The target is a glutaredoxin domain-containing protein from Vibrionaceae.

Target sequence: MSTMTIEQLSEYKNLVITQPHCPFCVKAKALLDDRDTEYTTLVLGTDLEKTEMVAFIEQVANTTVRTVPQIMLDGKFIGGHDDLVAFLERQVNTEELGDFEL

Starting nanobody, numbered sequentially along the chain: EVQLVESGGGLVQPGGSLTLSCAASGFTLSFDNMAWYRQAPGKKRELVAGITFLGRAAYADSVKGRFTISRDNAKNSVYLQMNSLRAEDTAVYYCAAVRYIAGLPGGSKIYWGQGTLVTVSS

A model of the two together, with the target as the first chain:
């Protein structure tokens, strides 16, 4: 199987790590595609192994995750689908407003 | 091409109410955060209210309790209900859409409307 180093994975600034038959992976990619985001898709079992994904995320985010999707945008670790939704919602010009109140 | 068109501005007496509308074309608003800005003569453009694509709203302190932002995704439109208007609310009001675009310097792009004038005067 393919082997990916942390250095190689870190070169993908916009990245979605997926696997086949993953509904949340489909949803996450749709959110990015709706915004015309250019990103690289890497597939567990094809492009990298789960152990390589876990090691990469532990390095860049100091957390252990074993599920997909896992998303990087502009070199920043976002997380999974729900984390992506939260990240995109926070993307307003906050320089002139404080935090959004619920 | 993305376009935002404001309407509903006009002359109103202090204490009155006005509803501004912002119609979008060239994209679907259901995935965009939206905002209203205003600019009075001789002043900087300031953020008045924002609403996220999930419907969470925020307001500048100067308009809290008087203004309400809302969205209607079926009509691809955003609204600003302005109540208890004061002379200091006189300004050109602009609709804006804020979209995160990965790889873009700064991370987000703002799409602006042309503006609609609100005058609050006796």
């Amino acid at each position: 199987m393919s082997t990916m180093t942390i250095e190689q994975l870190s070169e993908y600034k916009n990245l979605v790590i997926t696997q086949p038959h993953c509904p949340f992976c489909v949803k996450a990619k749709a959110l990015l595609d709706d915004r015309d985001t250019e990103y690289t898709t890497l597939v567990l079992g094809t492009d990298l192994e789960k152990t390589e994904m876990v090691a990469f995320i532990e390095q860049v985010a100091n957390t252990t995750v074993r599920t997909v999707p896992q998303i990087m945008l502009d070199g920043k670790f976002i997380g999974g689908h729900d984390d992506l939704v939260a990240f995109l919602e926070r993307q307003v010009n906050t320089e002139e407003l404080g935090d959004f109140e619920l | 091409e993305v376009q935002l068109v404001e309407s509903g501005g006009g002359l109103v007496q202090p204490g009155g109410s006005l509803t501004l509308s912002c119609a979008a074309s060239g994209f679907t608003l259901s995935f965009d955060n939206m905002a209203w800005y205003r600019q009075a003569p001789g002043k900087k453009r300031e953020l008045v209210a924002g609403i996220t694509f999930l419907g969470r709203a925020a307001y500048a302190d100067s308009v809290k309790g008087r203004f309400t932002i809302s969205r209607d995704n079926a009509k691809n439109s955003v609204y600003l209900q302005m109540n208890s208007l004061r002379a200091e609310d006189t300004a050109v009001y602009y609709c804006a859409a804020v979209r995160y675009i990965a790889g873009l310097p700064g991370g987000s792009k703002i799409y602006w409307g042309q503006g609609t004038l609100v005058t609050v005067s006796s």

All structures and outcomes described here are computed rather than measured.

With G50R introduced in CDR2, the binder's predicted affinity rises. The starting nanobody cannot be placed reliably on the target, whereas this design takes a defined position, with R50 against target V92. Arginine's long side chain probably supplies packing that glycine cannot. This design becomes the parent, on which further substitutions are made.

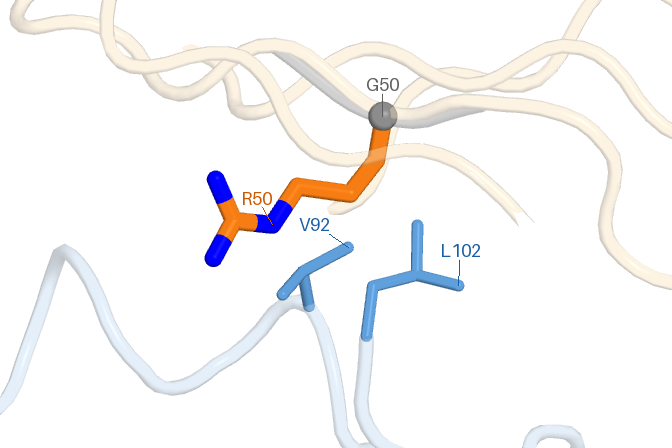
G50R near target V92 and L102, with the old binder laid onto the new pose (old residue gray, new orange, target blue). Dashes in these pictures mark polar contacts in a single prediction; the description keeps to bonds found in a majority of the models.

Carrying R50G and R56K, the binder is predicted to bind far less readily. In the parent, R50 meets target V92 and R56 forms a salt bridge with target E89; now no dependable arrangement emerges. The return to glycine is the likely cause, since it recalls the starting nanobody, but the substitutions are not separated here. The parent stands.

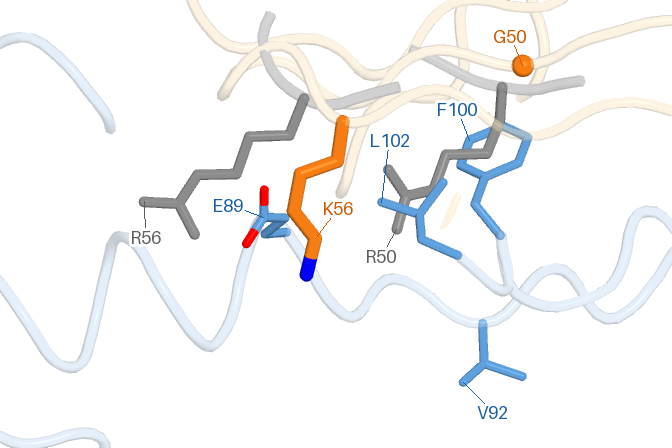
R50G and R56K, with target E89, V92, F100 and L102.

If R99K and A102S are made in CDR3, the binder is expected to bind worse. R99 lies against target R35, whereas K99 forms a salt bridge with target D34. S102 hydrogen-bonds to target N14 and D74, which alanine only grazes. Binder D32 also comes close to target D34, and repulsion between these acids may offset the new bonds. Neither substitution is kept.

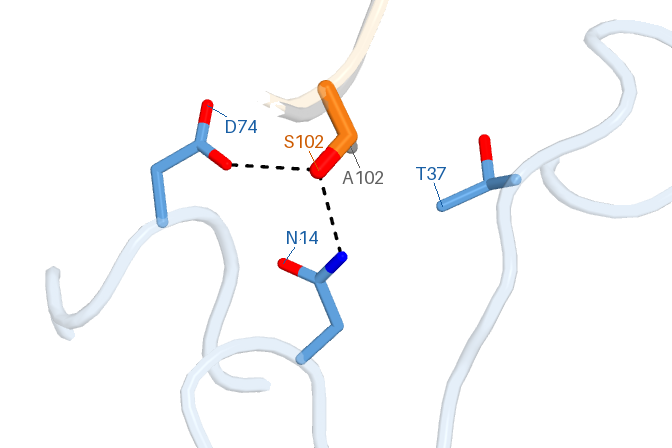
A102S beside target N14, T37 and D74.

If we introduce R99Y alone, we see looser predicted binding. The tyrosine preserves the packing against target R35 and hydrogen-bonds to its backbone. Binder D32 gains a salt bridge to that same arginine, and binder A35 and R50 reach target F100. These added contacts do not explain the decline, and R99 stays.

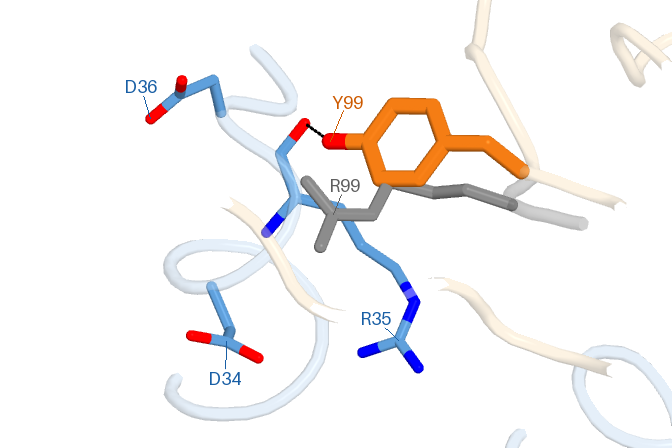
R99Y beside target D34, R35 and D36.

Predicted binding, given L54T in CDR2, rises. Leucine can only rest against target E89, while threonine both touches it and hydrogen-bonds to it. A small hydroxyl-bearing side chain plausibly suits a carboxylate better than a hydrocarbon does. Binder F53 also gains contact with target L31, although R56 loses its packing against target E89, and R99 against target R35. T54 joins the parent.

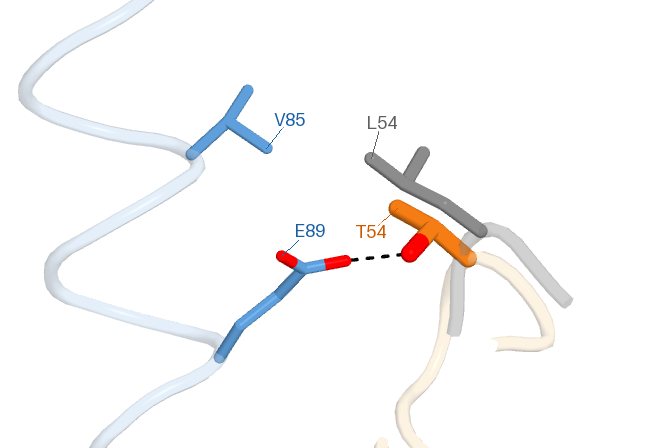
L54T with target V85 and E89.

With R50K introduced, modelled affinity holds about steady. The parent's arginine lies against target V92 and F100; lysine lies against target F100 and L102 and hydrogen-bonds to the F100 backbone. Both residues have a long aliphatic stem ending in a positive charge, which may be why either serves beside these hydrophobic side chains. The parent keeps R50.

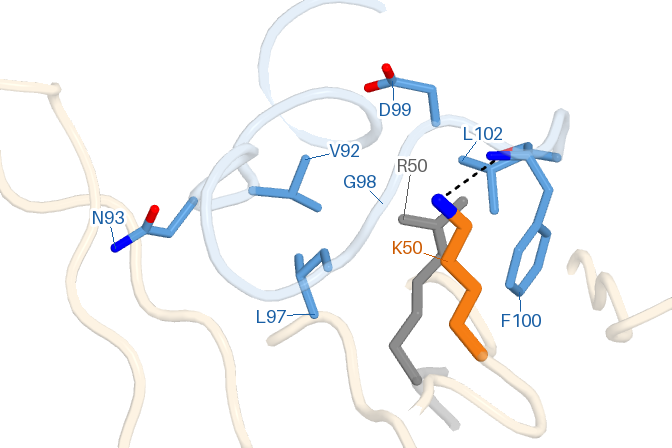
R50K among target residues including V92, L97, F100 and L102.

Bearing F31Y and R50G, the binder is predicted to bind much less readily. In the parent, F31 of CDR1 touches target D34 and bonds through its backbone to target R35, while R50 covers target V92 and F100. The new design has no trustworthy placement. Removing the side chain at position 50 could account for this, leaving the effect of the tyrosine unknown. Both substitutions are dropped.

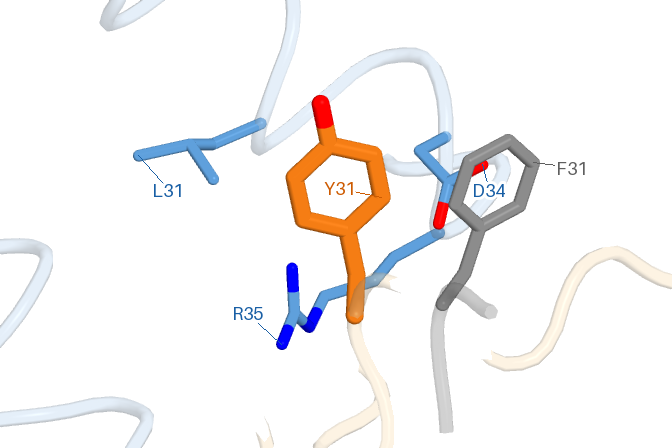
F31Y near target L31, D34 and R35.

If R50H and T54H are made, the binder is expected to bind far worse. The model no longer settles on a complex, so neither R50's packing against target V92 and F100 nor T54's hydrogen bond to target E89 has an identifiable replacement. Histidine is shorter than arginine, usually uncharged, and bulkier than threonine, so either position could be responsible. The parent is unchanged.

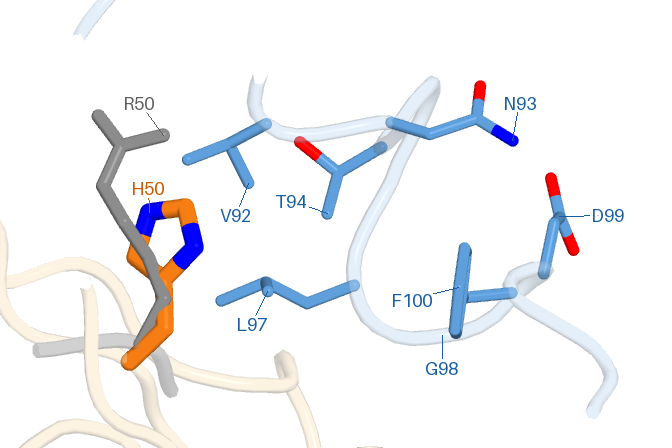
R50H among target residues including V92, L97 and F100.

If we introduce R56K and V98I, we see tighter predicted binding. R56 only brushes target E89 in this parent, but K56 packs against it and forms a salt bridge. In CDR3, I98 makes lighter contact with target Q91 and V92 than valine does, and binder Y100 loses a hydrogen bond to target D74. The salt bridge is an attractive explanation, though neither substitution is tested alone. Both are carried forward, and the acceptance of K56 strengthens the suspicion against R50G in their earlier pairing.

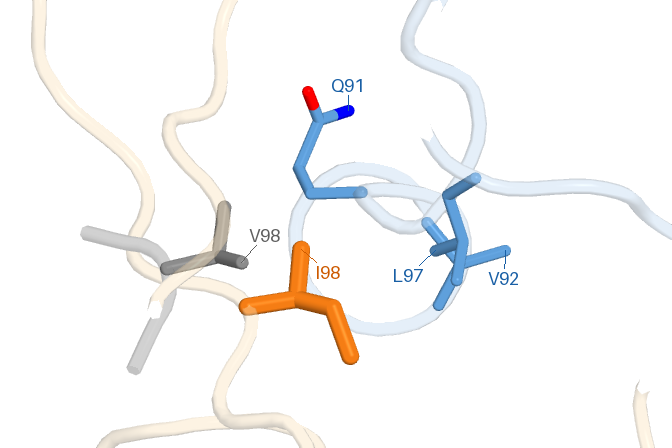
V98I beside target Q91, V92 and L97.

Computed binding, given G106Y and I110V in CDR3, strengthens. G106 scarcely reaches target N93, whereas the tyrosine lies against target E95. At binder position 110, the smaller valine keeps contact with target L97 and exchanges target T94 for N93 and E96. Together they appear to fit this stretch of the target more fully, and both enter the parent.

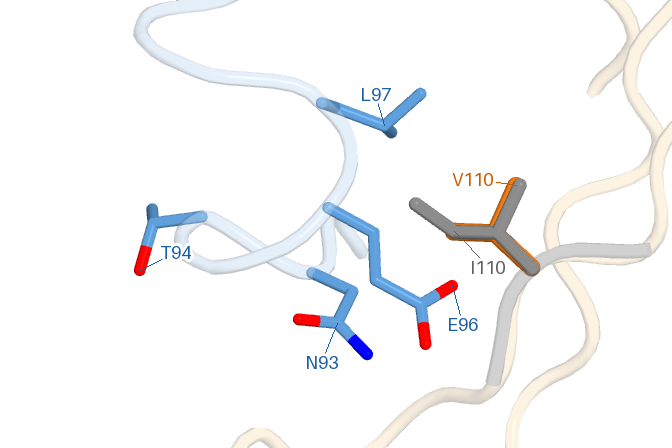
I110V with target N93, T94, E96 and L97.

With T52N introduced in CDR2, predicted affinity falls sharply. T52 sits against target E89, and with asparagine there the binder cannot be positioned with confidence. Both residues are polar, so threonine's compact, branched shape may be what matters, although the contacts do not account for so large an effect. T52 is retained.

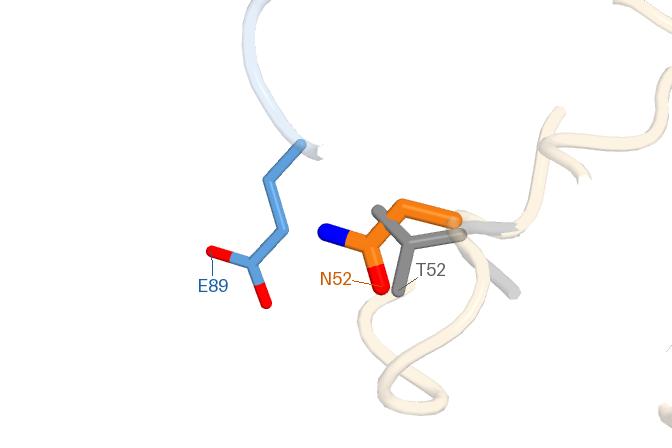
T52N beside target E89.

Given the reversion T54L, the binder is predicted to bind less readily. Leucine still touches target E89 but cannot hydrogen-bond to it through its side chain, and a new bond from binder T52 to that glutamate apparently does not compensate. The exchange thus favors threonine in both directions and in different parents. T54 stays.

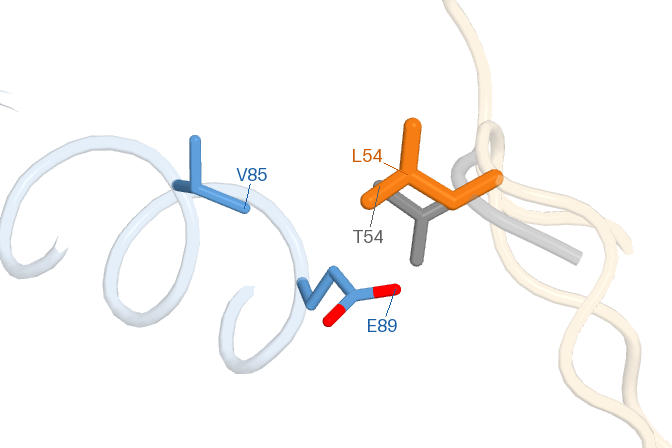
T54L with target V85 and E89.

If F31Y and R50G are made in the present parent, the binder is again expected to bind far worse. Here F31 contacts target D34 and R35, and R50 rests against target F100 and L102. After the substitutions, no reliable complex is found. The intervening gains in CDR2 and CDR3 evidently cannot rescue this pair, which is discarded.

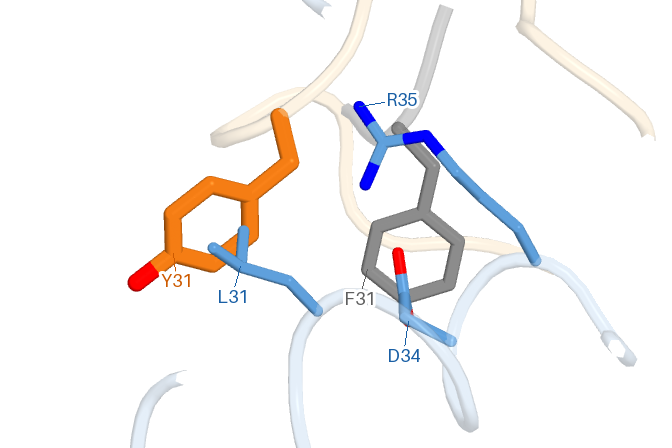
F31Y alongside target L31, D34 and R35.

If we introduce R50V and G103N, we see much looser predicted binding. Valine touches target V92 and F100 but lacks arginine's contact with target L102. In CDR3, the backbone of G103 hydrogen-bonds to target D74, which N103 only skims; glycine may permit a loop shape that this bond needs. Binder F31 and Y100 also lose their packing against target R35, despite gains elsewhere by T52. The loss cannot be assigned to one substitution, and neither is kept.

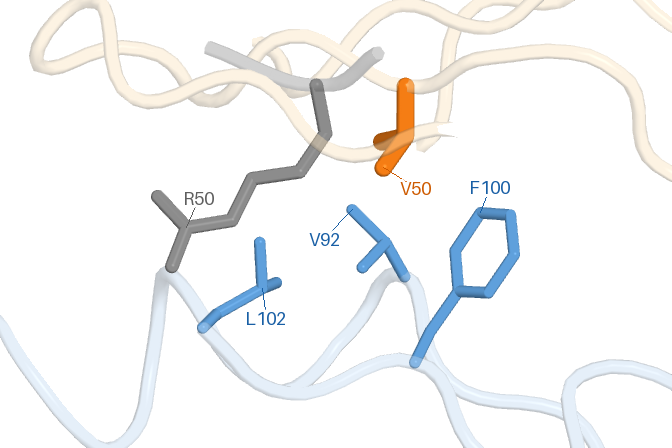
R50V near target V92, F100 and L102.

Predicted binding, given F53L and K109N, drops steeply. The ring of F53 in CDR2 spans target L31, V85, L88 and E89, a largely hydrophobic helical surface, while leucine reaches only L88 and E89. Binder K56 also loses its salt bridge to target E89. K109 in CDR3 has only a glancing contact with target N93, and asparagine has no consistent partner. Losing the ring seems the likelier cause, though it is not isolated. The parent stands.

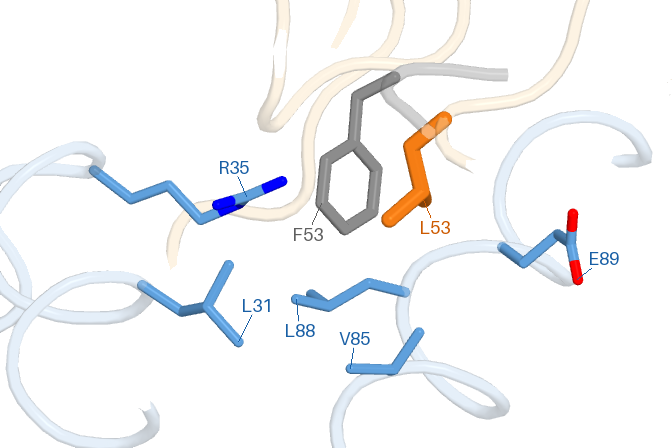
F53L with target L31, R35, V85, L88 and E89.

With T52K and Y106V introduced, modelled affinity falls a long way. K52 keeps threonine's contact with target E89 and adds a salt bridge to target E101, but binder N33 gives up packing against target E89 and meets F100. V106 hardly reaches target V92, and the tyrosine's contact with target E95 is gone. A longer residue at 52, a shorter one at 106, or both may disturb the fit. Neither is adopted.

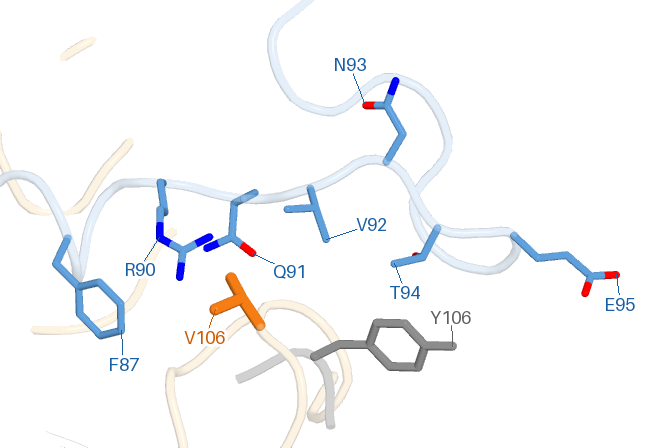
Y106V among target residues including Q91, V92, N93 and E95.

The best design overall carries G50R, L54T, R56K, V98I, G106Y and I110V. It has a confidently modelled interface and is predicted to bind far better than the starting nanobody.

Final sequence: EVQLVESGGGLVQPGGSLTLSCAASGFTLSFDNMAWYRQAPGKKRELVARITFTGKAAYADSVKGRFTISRDNAKNSVYLQMNSLRAEDTAVYYCAAIRYIAGLPYGSKVYWGQGTLVTVSS

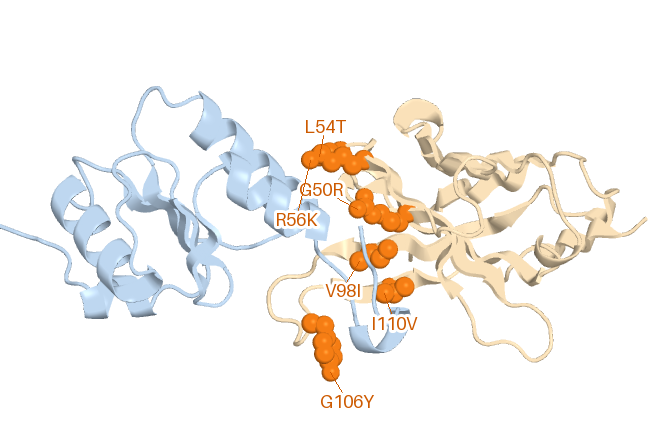
The final complex, with the target pale blue, the binder pale orange and side chains that differ from the start as orange spheres.

The predictions favor a binder anchored by CDR2. Position 50 calls for a long, positively charged side chain, arginine or lysine, against target F100 and L102. Target E89 is best surrounded by threonines at 52 and 54, probably helped by lysine at 56, with phenylalanine at 53 covering target L31, V85 and L88. In CDR3, the favored combination has arginine at 99, glycine at 103 near target D74, and tyrosine at 106 with valine at 110 along target N93 to L97. Binder F31 and Y100 lie against target R35, and Y37, I98 and W112 gather around target L97, though their individual contributions are untested.

The predictions disfavor glycine at 50, asparagine at 52, leucine at 54 and tyrosine at 99. Less certainly, because the evidence comes from paired substitutions, they also disfavor histidine or valine at 50 and smaller replacements for the rings at 53 and 106. An added hydrogen bond or salt bridge is not enough to recommend a substitution, since several designs gain one and still lose predicted affinity.